# A Minibinder for a Pseudomonas Rieske Protein

The target is a Rieske (2Fe-2S) domain-containing protein from Pseudomonas.

Target sequence: MSGALHIPRERLPAPGGRSLIHHKNGIVLLFDVEGCLYAIDDRCPHAGASLYSGRLDGRWLQCPAHGLKFNLDTGCPAGIKGFGVRRYPIEWRADECYLLLDEAIAEEVSA

The binder is an 87-residue helical minibinder.

Starting sequence: SSPEEAAEEVRQLVMAFILMLEKGYPERELREVKRLIARKVLEAGSRARELVRRMDRLFERIMSGAPDVRREFEAFKRELLRLIRAQ

Structure prediction before any mutation:
Amino acid sequence: MSGALHIPRERLPAPGGRSLIHHKNGIVLLFDVEGCLYAIDDRCPHAGASLYSGRLDGRWLQCPAHGLKFNLDTGCPAGIKGFGVRRYPIEWRADECYLLLDEAIAEEVSA
Amino acid sequence: SSPEEAAEEVRQLVMAFILMLEKGYPERELREVKRLIARKVLEAGSRARELVRRMDRLFERIMSGAPDVRREFEAFKRELLRLIRAQ
């Protein structure tokens, strides 16, 4: 109820795959990249185009509408801060996946 | 990296600049992206300094609201990419 959303195992992406998670405030994309799970907003920051069908090359997701690439680790284009796609932390509790919706990470990451 | 990789990096930065400009991002943030483009272009070779000076003049025209800037910017983008690929 604090903004953590339980993700059932059947809604998690297959290895190398992706899935859409609807919640009351929008759509979150989940990606599995080499066993690491990433959660981002579905909508590209410019025009709100869906990123679901975007080409993924390593950790770089290319918007199908305008071709701009976003790093899944930062949410940003290469070298840019303060512009990109919002990310959501993922927490595992007793082997169950939770998206921390209230702790969304800005386009810029301190990592 | 290869000239093609460098050209792609510049293309991505220019695309991000255009999107940020269309969304009304403040001049300070647009200027930071311009600096990133300039840095990447200068890494491409010795002829890059003149292109960077032209980019700076174009940027100031954009910020001042000059007419015909979008067409001028597209032409400049093509010239930047051609230079980088030739290096």
């Amino acid at each position: 109820m604090s903004g953590a959303l339980h993700i059932p195992r059947e809604r998690l992406p297959a290895p190398g795959g992706r899935s859409l998670i609807h919640h009351k405030n929008g759509i979150v994309l989940l990606f599995d990249v080499e066993g690491c799970l990433y959660a981002i907003d579905d909508r590209c920051p410019h025009a709100g185009a869906s990123l679901y069908s975007g080409r993924l090359d390593g950790r770089w997701l290319q918007c199908p509408a305008h071709g701009l690439k976003f790093n899944l680790d930062t949410g940003c284009p290469a070298g840019i801060k303060g512009f990109g796609v919002r990310r959501y932390p993922i927490e595992w509790r007793a082997d169950e996946c939770y998206l921390l919706l209230d702790e969304a990470i800005a386009e810029e990451v301190s990592a | 990296s290869s000239p093609e990789e460098a050209a792609e990096e510049v293309r991505q930065l220019v695309m991000a600049f255009i999107l940020m400009l269309e969304k009304g991002y403040p001049e300070r943030e647009l200027r930071e992206v311009k600096r990133l483009i300039a840095r990447k272009v200068l890494e491409a070779g010795s002829r890059a300094r003149e292109l960077v000076r032209r980019m700076d003049r174009l940027f100031e025209r954009i910020m001042s609201g000059a007419p015909d800037v979008r067409r001028e910017f597209e032409a400049f983008k093509r010239e930047l990419l051609r230079l980088i690929r030739a290096q």

The site on the target combines strand residues, notably G67, L68 and K69, with loops carrying H46, H66, P77 through F83, and V109. The starting binder meets it mainly through helix 1.

All structures and changes in binding described here come from computation, not measurement. Each candidate is compared with its parent, the best design so far, and its substitutions are carried forward only if it improves on that parent.

## Candidate 1: Q12->G + M20->F

For binding to the target, Q12->G + M20->F is predicted to be very harmful. In the parent's helix 1, Q12 hydrogen-bonds to the backbone of target G67 and K69, while M20 rests against target F83. The candidate has no reliable modelled placement. Glycine cannot supply those side-chain bonds and phenylalanine adds bulk, so either substitution could be responsible.

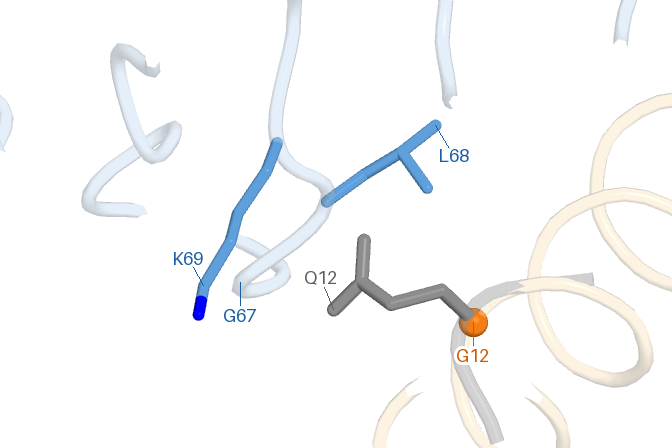
Q12->G overlaid on the parent's pose near target G67, L68 and K69, with the old side chain gray, the new residue orange and target residues blue. The close-ups each come from a single predicted structure, whose polar contacts are dashed; the text goes by what most predictions agree on, which may be fewer bonds.

## Candidate 2: L19->M + E29->M

With L19->M + E29->M included, the binder is expected to outbind its parent. Binder M19 keeps leucine's contacts with target H46, H66 and F83 and adds L68. On helix 2, where E29 had no consistent partner, M29 reaches target G82 and V109. Flexible nonpolar side chains plausibly cover this surface more fully, and both pass into the new parent.

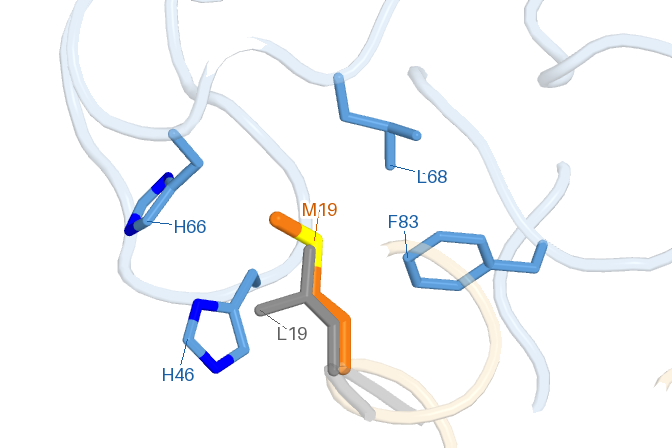
L19->M among target H46, H66, L68 and F83.

## Candidate 3: Q12->Y

The Q12->Y variant comes down to this: it is predicted to bind much worse. No dependable binding geometry emerges. A rigid aromatic ring probably cannot reproduce the hydrogen bonds that the glutamine amide makes with the target strand.

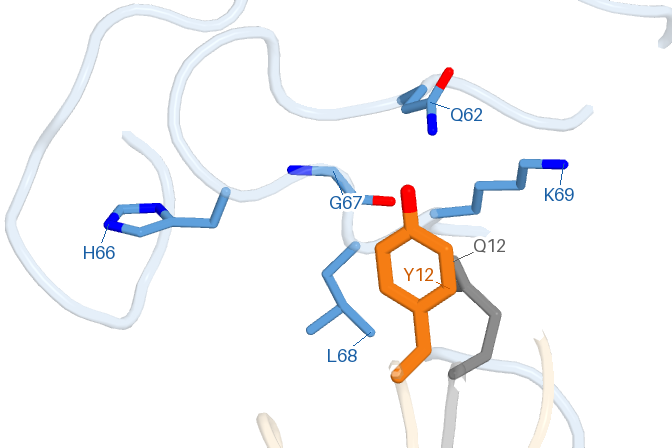
Q12->Y overlaid on the parent's pose beside target G67, L68 and K69.

## Candidate 4: Y25->M + L36->W

Against the target, Y25->M + L36->W makes for a worse predicted binder. The binder's loop residue Y25 lies against target F83 and V109 and bonds to the V109 backbone, whereas M25 only grazes that area. Binder W36 meets target G79 more fully than leucine did, and binder P26 gains target A111. These additions apparently fail to compensate, although the cost cannot be assigned to either substitution.

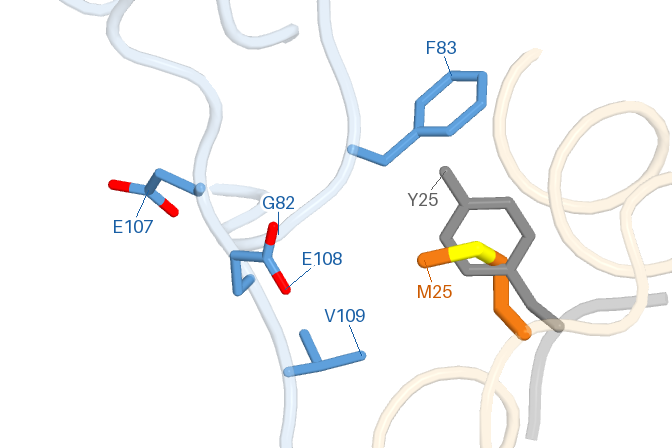
Y25->M near target G82, F83 and V109.

## Candidate 5: M19->I

The predicted binding outlook for M19->I is neutral. Isoleucine retains target H46, H66 and F83 but misses L68. Elsewhere, binder E8 gains a salt bridge to target K69, and binder E22 loses its hydrogen bond to target H46. These changes may offset one another. The parent keeps M19.

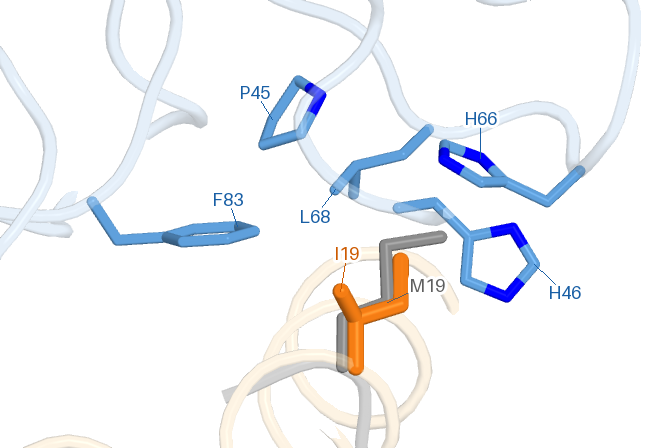
M19->I among target H46, H66, L68 and F83.

## Candidate 6: M15->G

For M15->G, the computed verdict is a severely impaired binder. Binder M15 covers target G67 and L68, and without it the model cannot place the binder with confidence. Glycine removes that nonpolar cover and may also loosen helix 1.

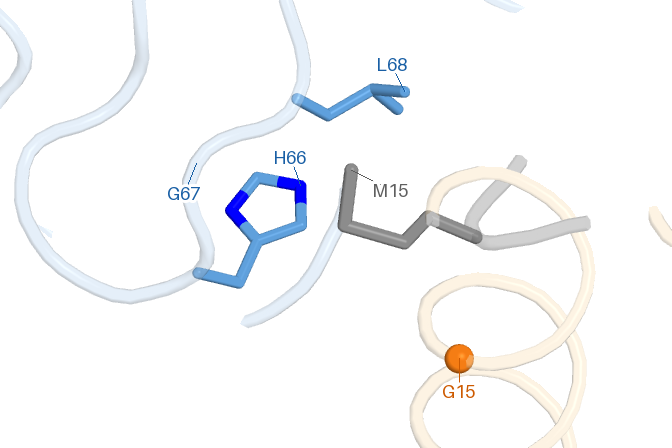
M15->G beside target H66, G67 and L68.

## Candidate 7: A16->L

For predicted binding, A16->L is highly damaging. The methyl group of binder A16 sits directly against target L68, and the leucine variant finds no convincing docked position. The likely reason is that helix 1 lies too close to the target here to admit a larger group.

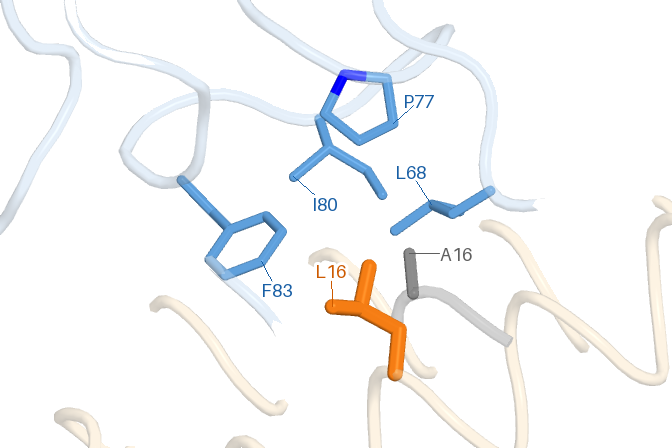
A16->L facing target L68, P77, I80 and F83.

## Candidate 8: A16->L + M29->V

As long as it carries A16->L + M29->V, the binder is expected to fall far short of its parent. The parent's A16 touches target L68 and its M29 touches target G82 and V109, but the candidate's placement is uncertain. A16->L does similar damage alone, so the effect of valine cannot be read.

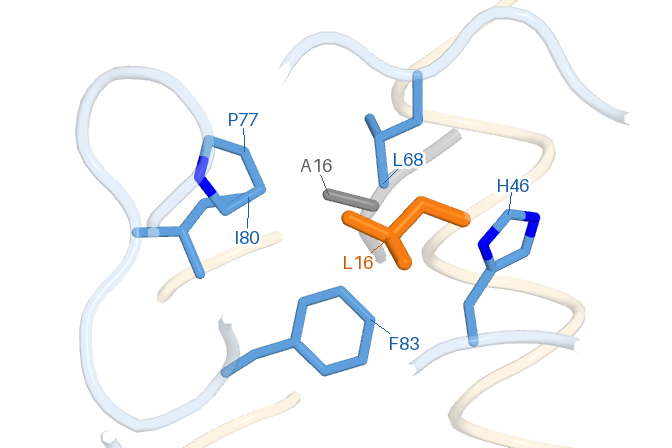
A16->L with target H46, L68, P77, I80 and F83.

## Candidate 9: Y25->R

The prediction for Y25->R is simple: it binds the target better. Arginine gives up tyrosine's contacts with target F83 and V109 and hydrogen-bonds to the backbone of target G82. On helix 4, binder L81 and I84 now meet target H66 and G67, respectively. A long hydrogen-bond donor may suit the target loop and let the binder settle differently. This candidate becomes the parent.

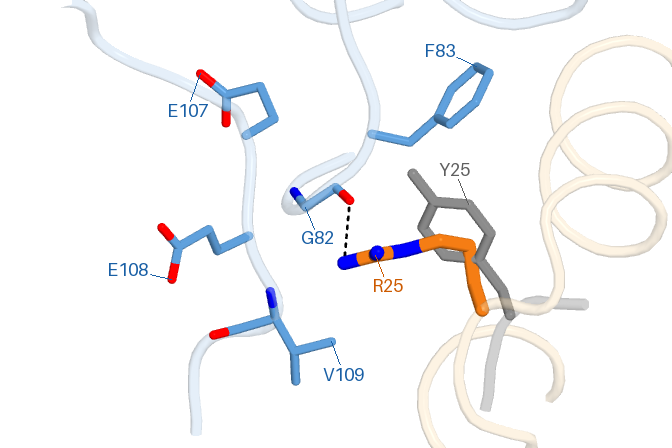
Y25->R near target G82, F83 and V109.

## Candidate 10: L13->K + M19->S

Against the target, L13->K + M19->S makes for a far weaker binder in the model. Binder L13 ordinarily contacts target I80, while M19 spans target H46, H66, L68 and F83. The candidate yields no trustworthy complex. A charge beside target I80, a small polar group at position 19, or both could disrupt this packing.

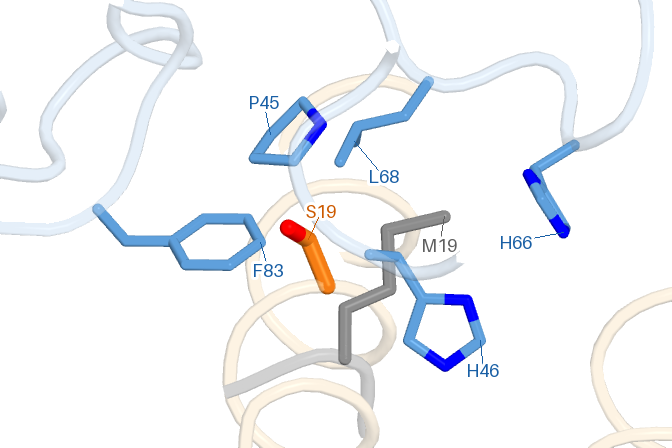
M19->S overlaid on the parent's pose among target H46, H66, L68 and F83.

## Candidate 11: M19->L + M29->E

The computed outlook for M19->L + M29->E, which restores two starting residues, is negative. Leucine keeps target H46 and F83 but loses H66 and L68, while glutamate leaves target V109 and only brushes G82. Packing by binder E22, L81 and I84 also disappears. The result supports the methionine pair without separating its members.

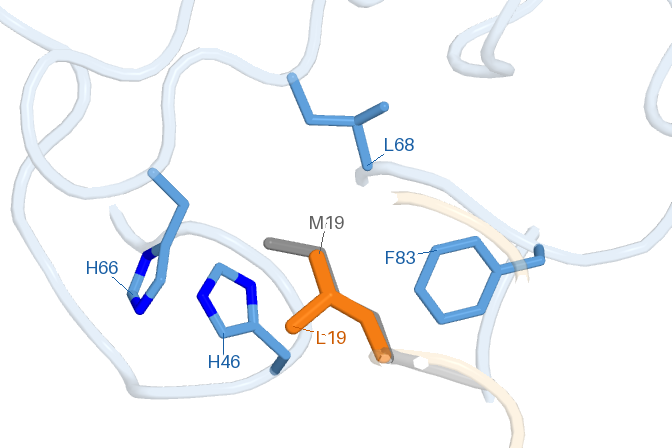
M19->L among target H46, H66, L68 and F83.

## Candidate 12: M15->L + A16->V

The predicted verdict on M15->L + A16->V is a greatly impaired binder. Binder position 15 still touches target L68, and V16 adds target I80 to alanine's L68 and P77. The contacts do not explain the loss. Crowding or valine's poor helix propensity might contribute.

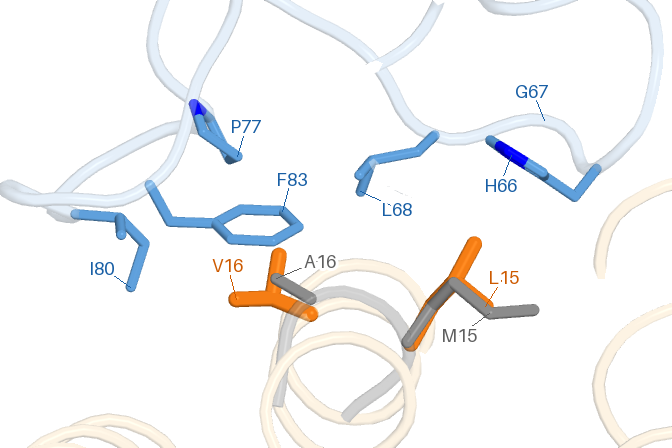
M15->L + A16->V beside target H66, G67, L68, P77, I80 and F83.

## Candidate 13: E22->D

For binding, E22->D is predicted to be harmful. Aspartate preserves the hydrogen bond to target H46 but loses glutamate's packing against that residue. Binder M15 gains target G67, while binder L81 and I84 lose their contacts. The shorter side chain may hold its bond at the expense of the wider fit.

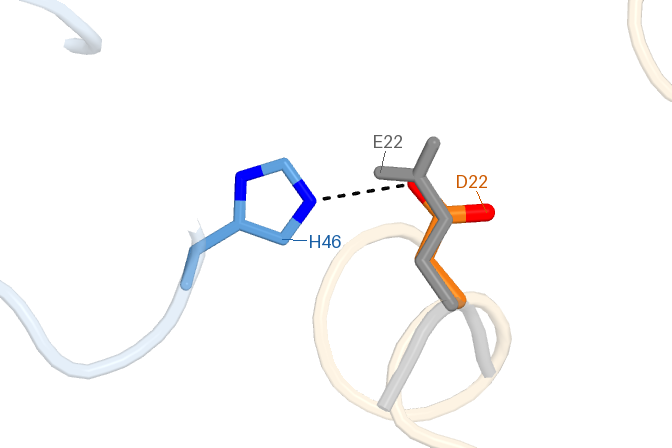
E22->D next to target H46.

## Candidate 14: K23->A + L81->A

With K23->A + L81->A in place, the binder is predicted to outbind its parent. Binder K23 bonds to the backbone of target P45 and leans on target H46, whereas A23 merely skims target F83. Binder A81 still meets target H66, and binder A16 gains target I80. Trimming may permit closer seating, though neither substitution is tested alone. Both enter the parent.

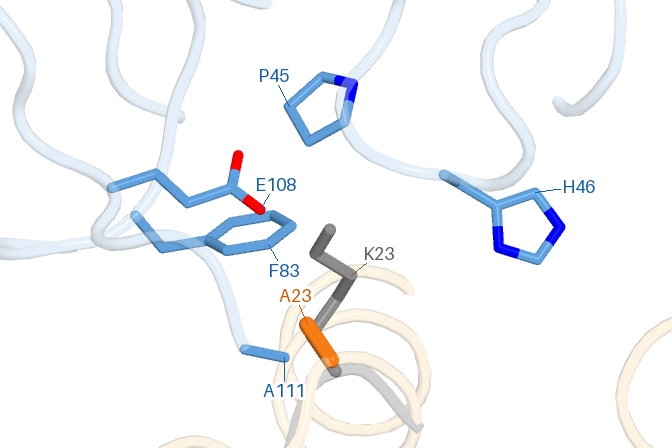
K23->A near target P45, H46 and F83.

## Candidate 15: A16->V + M20->A

The upshot for A16->V + M20->A is much weaker predicted binding. In the parent, A16 nestles among target L68, P77 and I80, and M20 contacts target F83. The candidate has no well-defined bound arrangement, perhaps because it crowds one position while leaving a gap at the other.

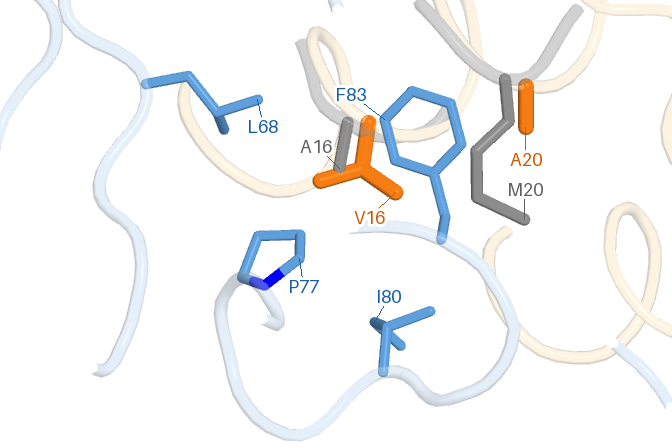
A16->V + M20->A facing target L68, P77, I80 and F83.

## Candidate 16: Q12->Y + A81->H

Against the target, Q12->Y + A81->H makes for a far poorer predicted binder. The parent's Q12 bonds to the target strand and its A81 touches target H66, but the candidate cannot be placed reliably. Since Q12->Y is very damaging alone, little can be inferred about histidine.

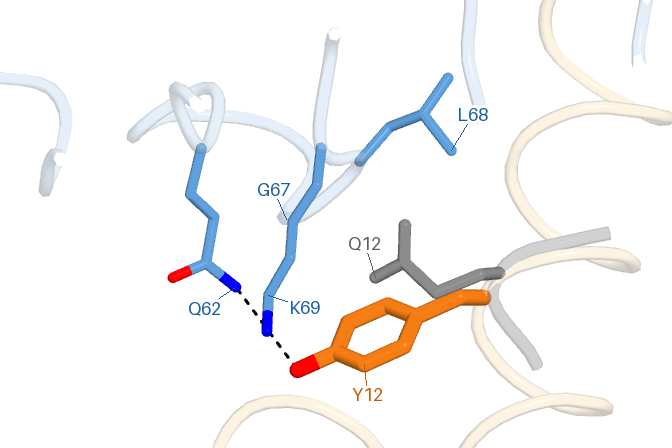
Q12->Y beside target Q62, G67, L68 and K69.

## The final design

The best design is candidate 14, which carries L19->M + K23->A + Y25->R + E29->M + L81->A. It is predicted to bind far better than the start, with a confidently modelled interface.

Final sequence: SSPEEAAEEVRQLVMAFIMMLEAGRPERMLREVKRLIARKVLEAGSRARELVRRMDRLFERIMSGAPDVRREFEAFKRELARLIRAQ

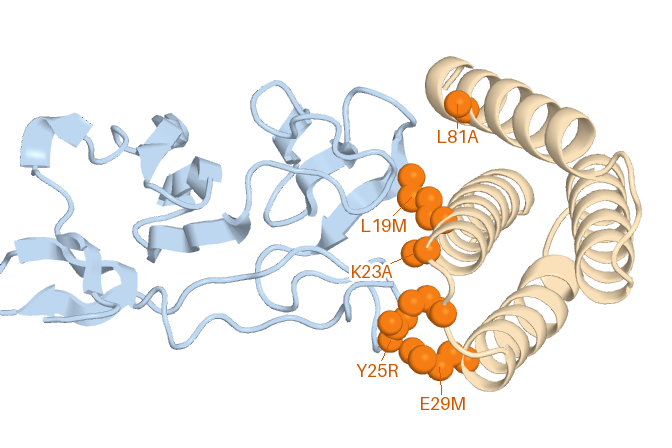
The final complex, with the target pale blue, the binder pale orange and side chains that differ from the start as orange spheres.

## What this target wants

The predictions favor an interface carried by binder helix 1: glutamine at 12 to bond with the target strand's backbone, methionine at 15 and a small alanine at 16 against target L68, and glutamate at 22 to reach target H46. Binder position 19 suits a sizeable nonpolar side chain, with methionine and isoleucine about equal. Binder L13 and M20 cover target I80 and F83, though neither is tested alone.

Around this core, the predictions favor arginine at binder position 25, methionine at 29 together with M19, and alanines at 23 and 81 as a pair. They disfavor tyrosine at 12, glycine at 15, added bulk at 16 and a shortened acid at 22.